Researcher: The target is ribosomal silencing factor RsfS from Actinomycetota: MAATPEALTQARQAAAAADDKLATDIVAIDVSEHLALTDVFVIASAPTDRQVQAIVSGVEKKMHEVGVKPLRREGEREGHWVLLDFGDIVVHVMQAEDRMFYQLERLWKDCPRVPLEGLGAATSPGADEPEGEGEVGV

The starting antibody Fv, numbered sequentially along each chain, is: VH: EVQLVQSGAEVKKPGSSVKVSCKASGGTYSWSAYSWVRQAPGQGLEWMGVIIRAFGQANYAQKFQGRVTITADESTSTAYMELSSLRSEDTAVYYCARNNLPIRALDSWGQGTLVTVSS VL: NFMLTQPHSVSESPGKTVTISCTRSSGKIDKYSLQWYQQRPGSAPTTVIYEHNKRPSGVPDRFSGSIDSSSNSASLTISGLKTEDEADYYCQSRDLELSSRVFGGGTKLTVL

A model of the two together, with the target as the first chain:
């Protein structure tokens, strides 16, 4: 039905780790009504393969500190689109070229966004309504 | 290695529709993207659209928007391309092609499906 | 919103080296990934170069790719040319504004 509290907590932790590594355009999407095994996608971007790899390392480190290990990871060597599958959440770290080409946000435009507490990251697709994002600091 | 096997050749009348299948087997990610590319006789390659198989939604080239529908059935590892309102200039070989999402190339191609549109 | 322009045909003798160009009409050639595909007669295309200059497993090292930012072009170079290299070759890049893949017009390589 809706994403579990555990998945929401993990998604916020992963997003915070991505933000700490200067990822851009960080969004979390509740996909639980469309996928049987995964509740939340976390999507983040960076301009280079090196920065993508740094974000991936930061997310994996944070998730390890909270006792969650990846079930699978893909694309880390190339650093264009890295998938980290933690089970309840999946983290996508992408270069902008790939994110723009696949338009991932459009694919789940009808899915609820997960508010990203204290990150300041925008979930603004244009004309904005506040959704608990942005100016709320840590 | 992934193998892509497409449905057989078809002969169609103008105004009808065709639906071509593409079944993936072997070491396929559920997170792979499938593109459809066509090639009219003696002509070059023309990209039609893409679907990420696991998600079931597609993006289309502007030229084909409104006439093409690309779908996927994750349970059978099969993608489909349906082209409607067929015209003689739609006569072509239709290829499905895959890429792993980390790799930007179309790294595996099906054998192609000849669709002939004639009256 | 851009075109990739290739020569219509090139020819060269076995053992020699051939270069096939691919010129981008707008936007920078080096900013977005560019692929090269080989299509032998009657067959599906296969990838010979991805991301400007990388070879997939199984592609001989006599195939190489490069870019020249001053001419806004990419090149596929085939050294030690063999008769089985006779094929059509296509470059391809992505159009991010249209979320599309753009192919060049193709180059027919004849090995004399």

Modeller: Every structure and binding outcome here is computed, not measured.

Researcher: Light-chain Arg94 lies against target Glu97 and Phe101 and forms salt bridges with Glu97 and Asp98. Does serine in its place make a weaker binder?

Modeller: Yes, it is predicted to be weaker. Serine only grazes target Glu97, and losing the positive charge beside that acidic pair is the likely cost.

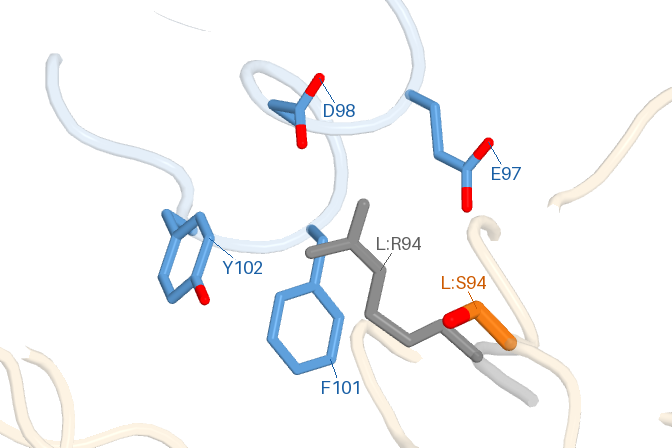
Serine (orange) in place of light-chain Arg94 (gray), with target Glu97, Asp98 and Phe101 (blue). Dashes in these pictures mark polar contacts in a single prediction; some don't hold up in repeat predictions, and the text doesn't count them.

Researcher: Heavy-chain Trp31 contacts target Phe41, Leu83 and His92, while heavy-chain Asn59 hydrogen-bonds to target Arg106 and the Tyr102 backbone. True or false: phenylalanine in place of Trp31 plus aspartate in place of Asn59 changes binding very little.

Modeller: False; predicted binding deteriorates sharply. The variant cannot be placed reliably on the target, so its contacts are unknown and neither substitution can be singled out.

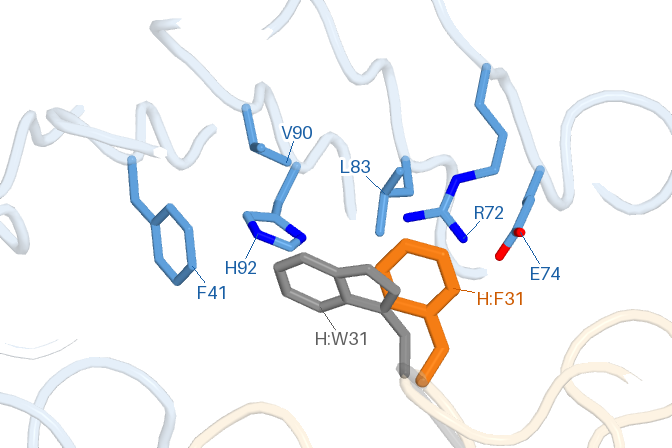
Phenylalanine in place of heavy-chain Trp31, overlaid on the earlier pose, with target Phe41, Leu83 and His92.

Researcher: What happens to affinity with glutamate in place of light-chain Arg101, which rests on target Phe101?

Modeller: Computed affinity holds steady, so the starting design remains the reference. Glutamate also rests on target Phe101, suggesting that charge matters little to this contact.

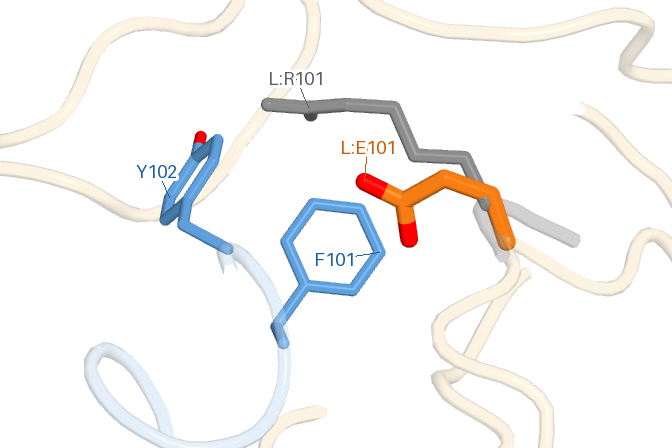
Glutamate in place of light-chain Arg101, with target Phe101 and Tyr102.

Researcher: Heavy-chain Pro102, in CDR-H3, touches target Gly75. In what direction, if any, does serine in its place move binding?

Modeller: Upward in the predictions, and this variant becomes the reference. Serine meets target Glu78. Heavy-chain Trp31 trades target His92 for Glu74, which heavy-chain Tyr29 no longer touches. A small polar residue free of proline's ring may let the loop settle better.

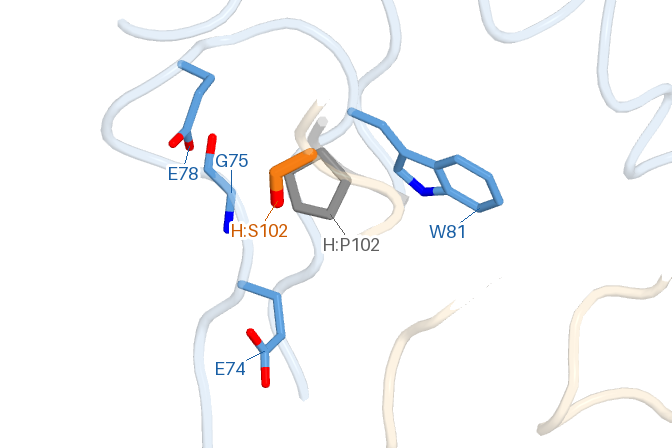
Serine in place of heavy-chain Pro102, with target Glu74, Gly75 and Glu78.

Researcher: Heavy-chain Ile103 just brushes target Glu78. Would you keep or drop a variant with arginine in its place?

Modeller: Either way; modelled binding doesn't shift, and the reference retains isoleucine. Arginine lies against target Glu78 and forms a salt bridge, while heavy-chain Ile52 loses contact with target Trp81. The gain and loss may cancel.

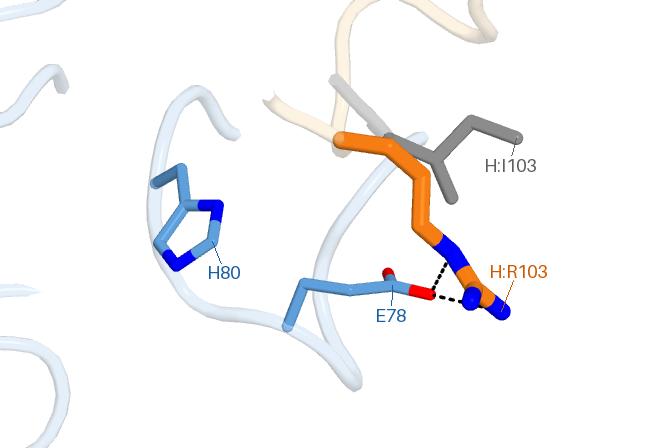
Arginine in place of heavy-chain Ile103, with target Glu78 and His80.

Researcher: Heavy-chain Phe55, in CDR-H2, contacts target Phe41 and Leu104. With tyrosine in its place, plus arginine in place of heavy-chain Ile103 beside target Glu78, does the variant bind more tightly than the reference?

Modeller: Yes, it is predicted to, and both substitutions enter the reference. Tyrosine keeps those contacts, adds target His92 and Trp108, and hydrogen-bonds to His92. Arginine again pairs with target Glu78. Since arginine alone changes little, the gain probably comes from tyrosine, alone or with arginine's help. Its hydroxyl seems suited to a hydrophobic patch containing a histidine.

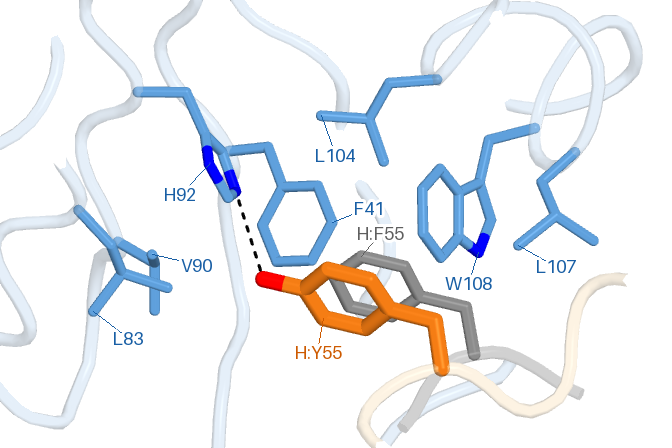
Tyrosine in place of heavy-chain Phe55, with target Phe41, His92, Leu104 and Trp108.

Researcher: Light-chain Ser33, in CDR-L1, hydrogen-bonds to target Glu97 through both backbone and side chain. I wonder whether glycine in its place weakens binding.

Modeller: It does, according to the prediction. Glycine makes neither bond and scarcely reaches target Glu97. It lacks the hydroxyl, and its flexibility may unsettle the backbone bond.

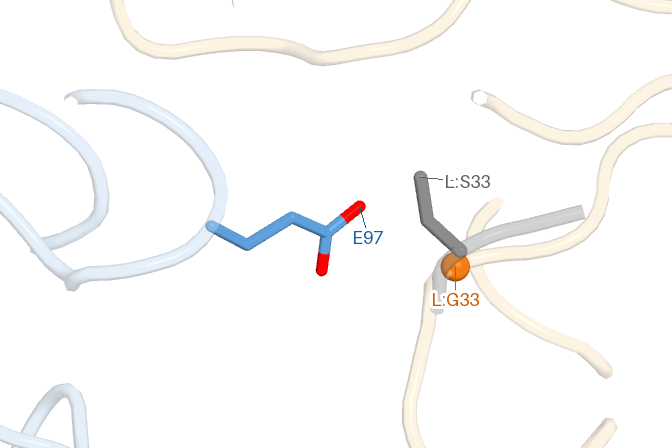
Glycine in place of light-chain Ser33, with target Glu97.

Researcher: Light-chain Tyr32 leans on target Glu97. True or false: asparagine in its place changes binding very little.

Modeller: True as modelled, and the reference stands. Asparagine still touches target Glu97, so the aromatic ring appears dispensable.

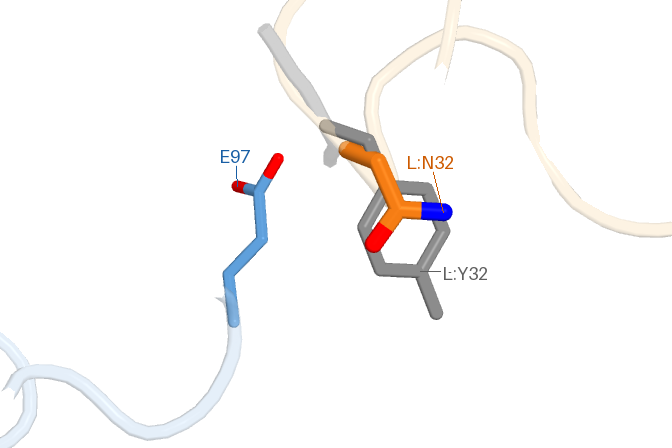
Asparagine in place of light-chain Tyr32, with target Glu97.

Researcher: What happens to affinity with asparagine in place of light-chain Ser33, the residue with two hydrogen bonds to target Glu97?

Modeller: Predicted affinity falls. Only the backbone bond survives, and light-chain Tyr32 loses contact with target Glu97. Asparagine is polar, but apparently cannot reproduce the geometry of serine's short side chain.

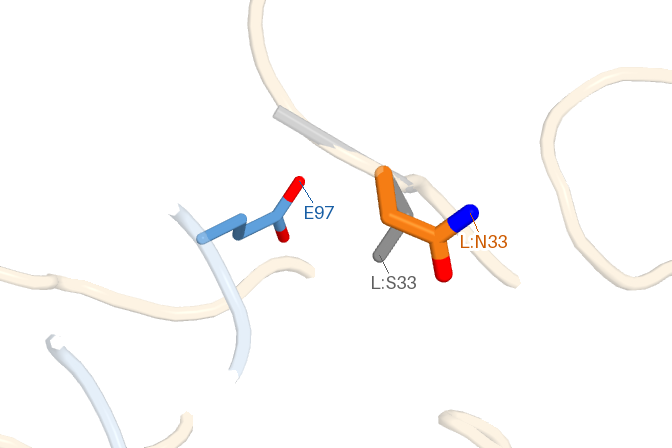
Asparagine in place of light-chain Ser33, with target Glu97.

Researcher: Which way, if any, does binding move with valine in place of heavy-chain Ile52, which touches target Tyr102, and methionine in place of light-chain Ser33, the partner of target Glu97?

Modeller: Downward, as computed. Valine retains its contact, but methionine keeps only the backbone bond. Heavy-chain Arg104 loses its salt bridge to target Glu97, and heavy-chain Arg103 approaches the similarly charged target Arg77. Loss of the hydroxyl would fit the other Ser33 variants, although these two substitutions cannot be separated.

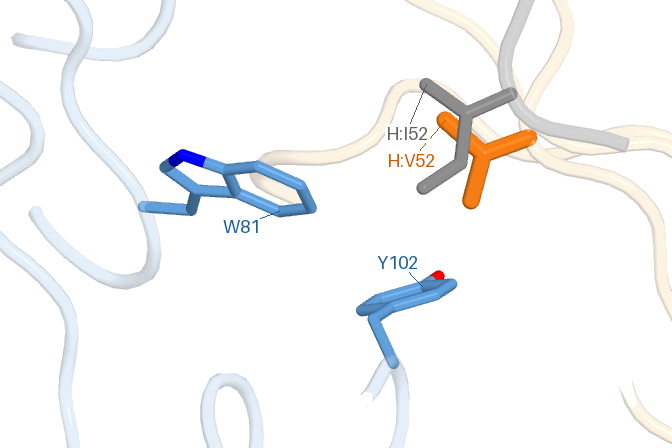
Valine in place of heavy-chain Ile52, with target Trp81 and Tyr102.

Researcher: Heavy-chain Trp31 now contacts target Glu74, Trp81 and Leu83. Light-chain Ser99 hydrogen-bonds to target Gln103 and the Met100 backbone. Would you keep or drop lysine in place of Trp31 together with valine in place of Ser99?

Modeller: Drop it; predicted binding suffers badly. Lysine touches target Glu74 and Leu83 and makes a backbone hydrogen bond to Glu74, but misses Trp81. Valine meets target Phe101 and Gln103 without hydrogen bonds. Heavy-chain Tyr55 and Asn59 also lose their bonds to target His92 and Tyr102, respectively. Removing the broad ring may loosen this region, but this variant alone cannot assign blame.

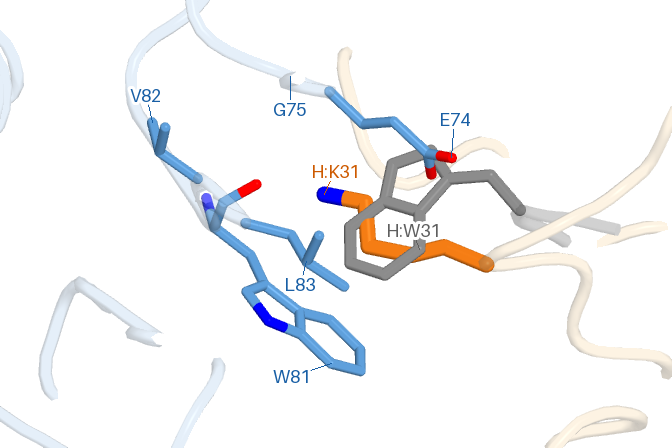
Lysine in place of heavy-chain Trp31, with target Glu74, Trp81 and Leu83.

Researcher: Light-chain Ser100 only skims target Phe101. Does aspartate in its place give tighter binding than the reference?

Modeller: No, expected binding is about as tight, and serine stays. Aspartate's contact is equally marginal, probably too slight to matter.

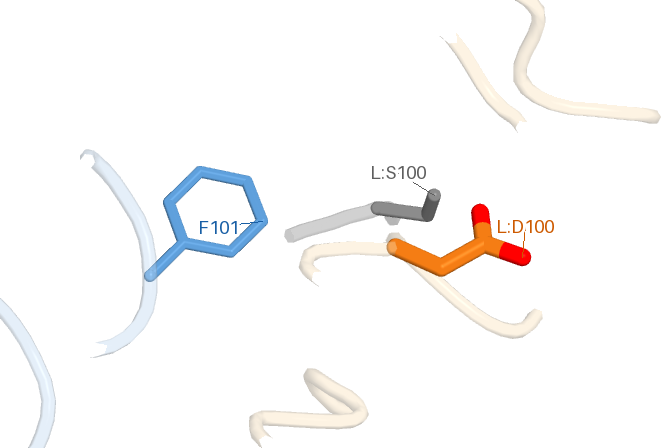
Aspartate in place of light-chain Ser100, with target Phe101.

Researcher: Heavy-chain Arg103 forms a salt bridge with target Glu78. Might glutamine in its place make a weaker binder?

Modeller: Yes, weaker in the prediction. Glutamine makes no lasting target contact, so losing target Glu78 is a plausible cause. Charge may not be the whole explanation, because isoleucine matches arginine when heavy-chain position 55 is phenylalanine.

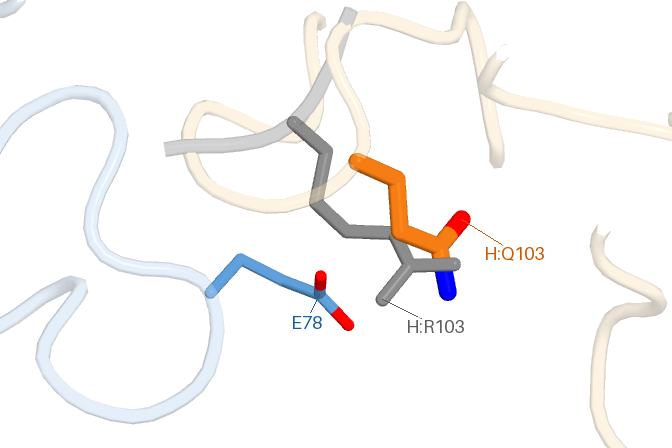
Glutamine in place of heavy-chain Arg103, with target Glu78.

Researcher: Heavy-chain Ser102 now sits against target Gly75 and Glu78, hydrogen-bonding to the latter. True or false: glutamine in its place changes binding very little.

Modeller: False; modelled binding deteriorates. Glutamine touches target Glu78 without the hydrogen bond. That glutamate switches its salt bridge from heavy-chain Arg103 to light-chain Lys54 and lies near the negative light-chain Glu51. Heavy-chain Leu101 also trades target Tyr102 for Glu74. The longer side chain probably disturbs the loop's fit.

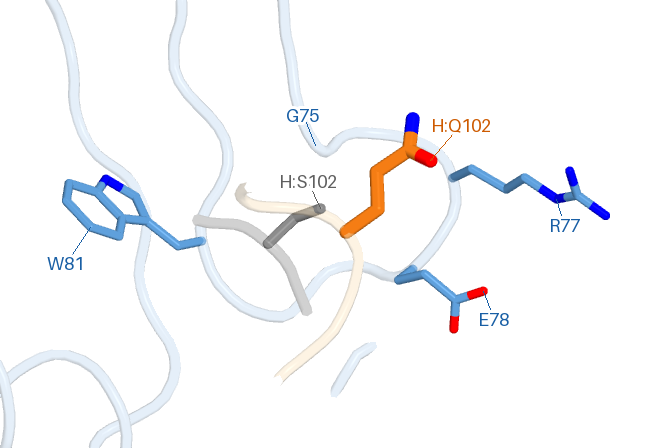
Glutamine in place of heavy-chain Ser102, with target Gly75 and Glu78.

Researcher: What happens to affinity with only valine in place of light-chain Ser99, which bonds to target Met100 and Gln103?

Modeller: Predicted affinity holds steady, and the reference is unchanged. Valine's packing against target Phe101 and Gln103 may offset the lost hydrogen bonds. This points to lysine in place of heavy-chain Trp31 as the main cause of the large loss when the two are combined.

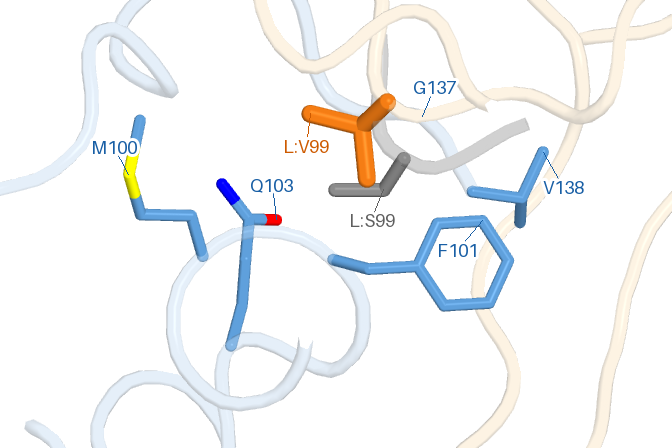
Valine in place of light-chain Ser99, with target Met100, Phe101 and Gln103.

Researcher: Which design is best overall?

Modeller: The reference with heavy-chain Tyr55, Ser102 and Arg103 has a confidently modelled interface and is predicted to bind better than the start. Its sequence is: VH: EVQLVQSGAEVKKPGSSVKVSCKASGGTYSWSAYSWVRQAPGQGLEWMGVIIRAYGQANYAQKFQGRVTITADESTSTAYMELSSLRSEDTAVYYCARNNLSRRALDSWGQGTLVTVSS VL: NFMLTQPHSVSESPGKTVTISCTRSSGKIDKYSLQWYQQRPGSAPTTVIYEHNKRPSGVPDRFSGSIDSSSNSASLTISGLKTEDEADYYCQSRDLELSSRVFGGGTKLTVL

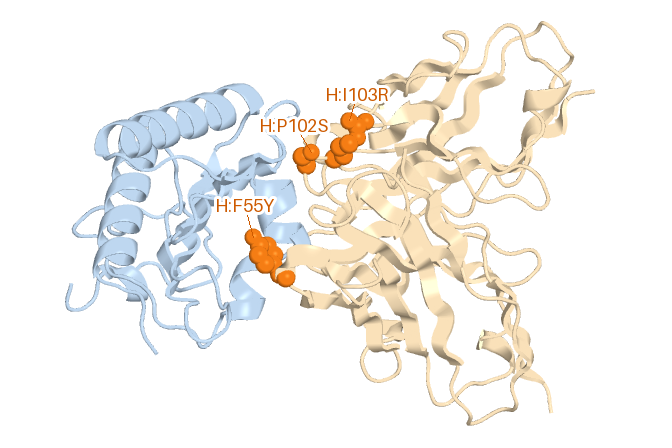
The final complex, with the target pale blue, the binder pale orange and the substituted side chains as orange spheres.

Researcher: What does this target want from a binder?

Modeller: The predictions favor large aromatics on its hydrophobic surface: heavy-chain Trp31 against target Trp81 and Leu83, and heavy-chain Tyr55 among target Phe41, Leu104 and Trp108, with a hydroxyl for His92.

At its acidic sites, they favor arginines alongside small hydrogen-bond donors. Light-chain Arg94 and heavy-chain Arg104 pair with target Glu97 and Asp98, while light-chain Ser33 bonds to Glu97. Heavy-chain Ser102 and Arg103 engage target Glu78, though that arginine brings no gain by itself.

Light-chain positions 32, 99, 100 and 101 each tolerate the single substitution tried. The predictions argue against removing the charge of light-chain Arg94, replacing light-chain Ser33, or putting glutamine at heavy-chain position 102 or 103. They also favor leaving heavy-chain Trp31 alone, although that evidence comes from paired substitutions.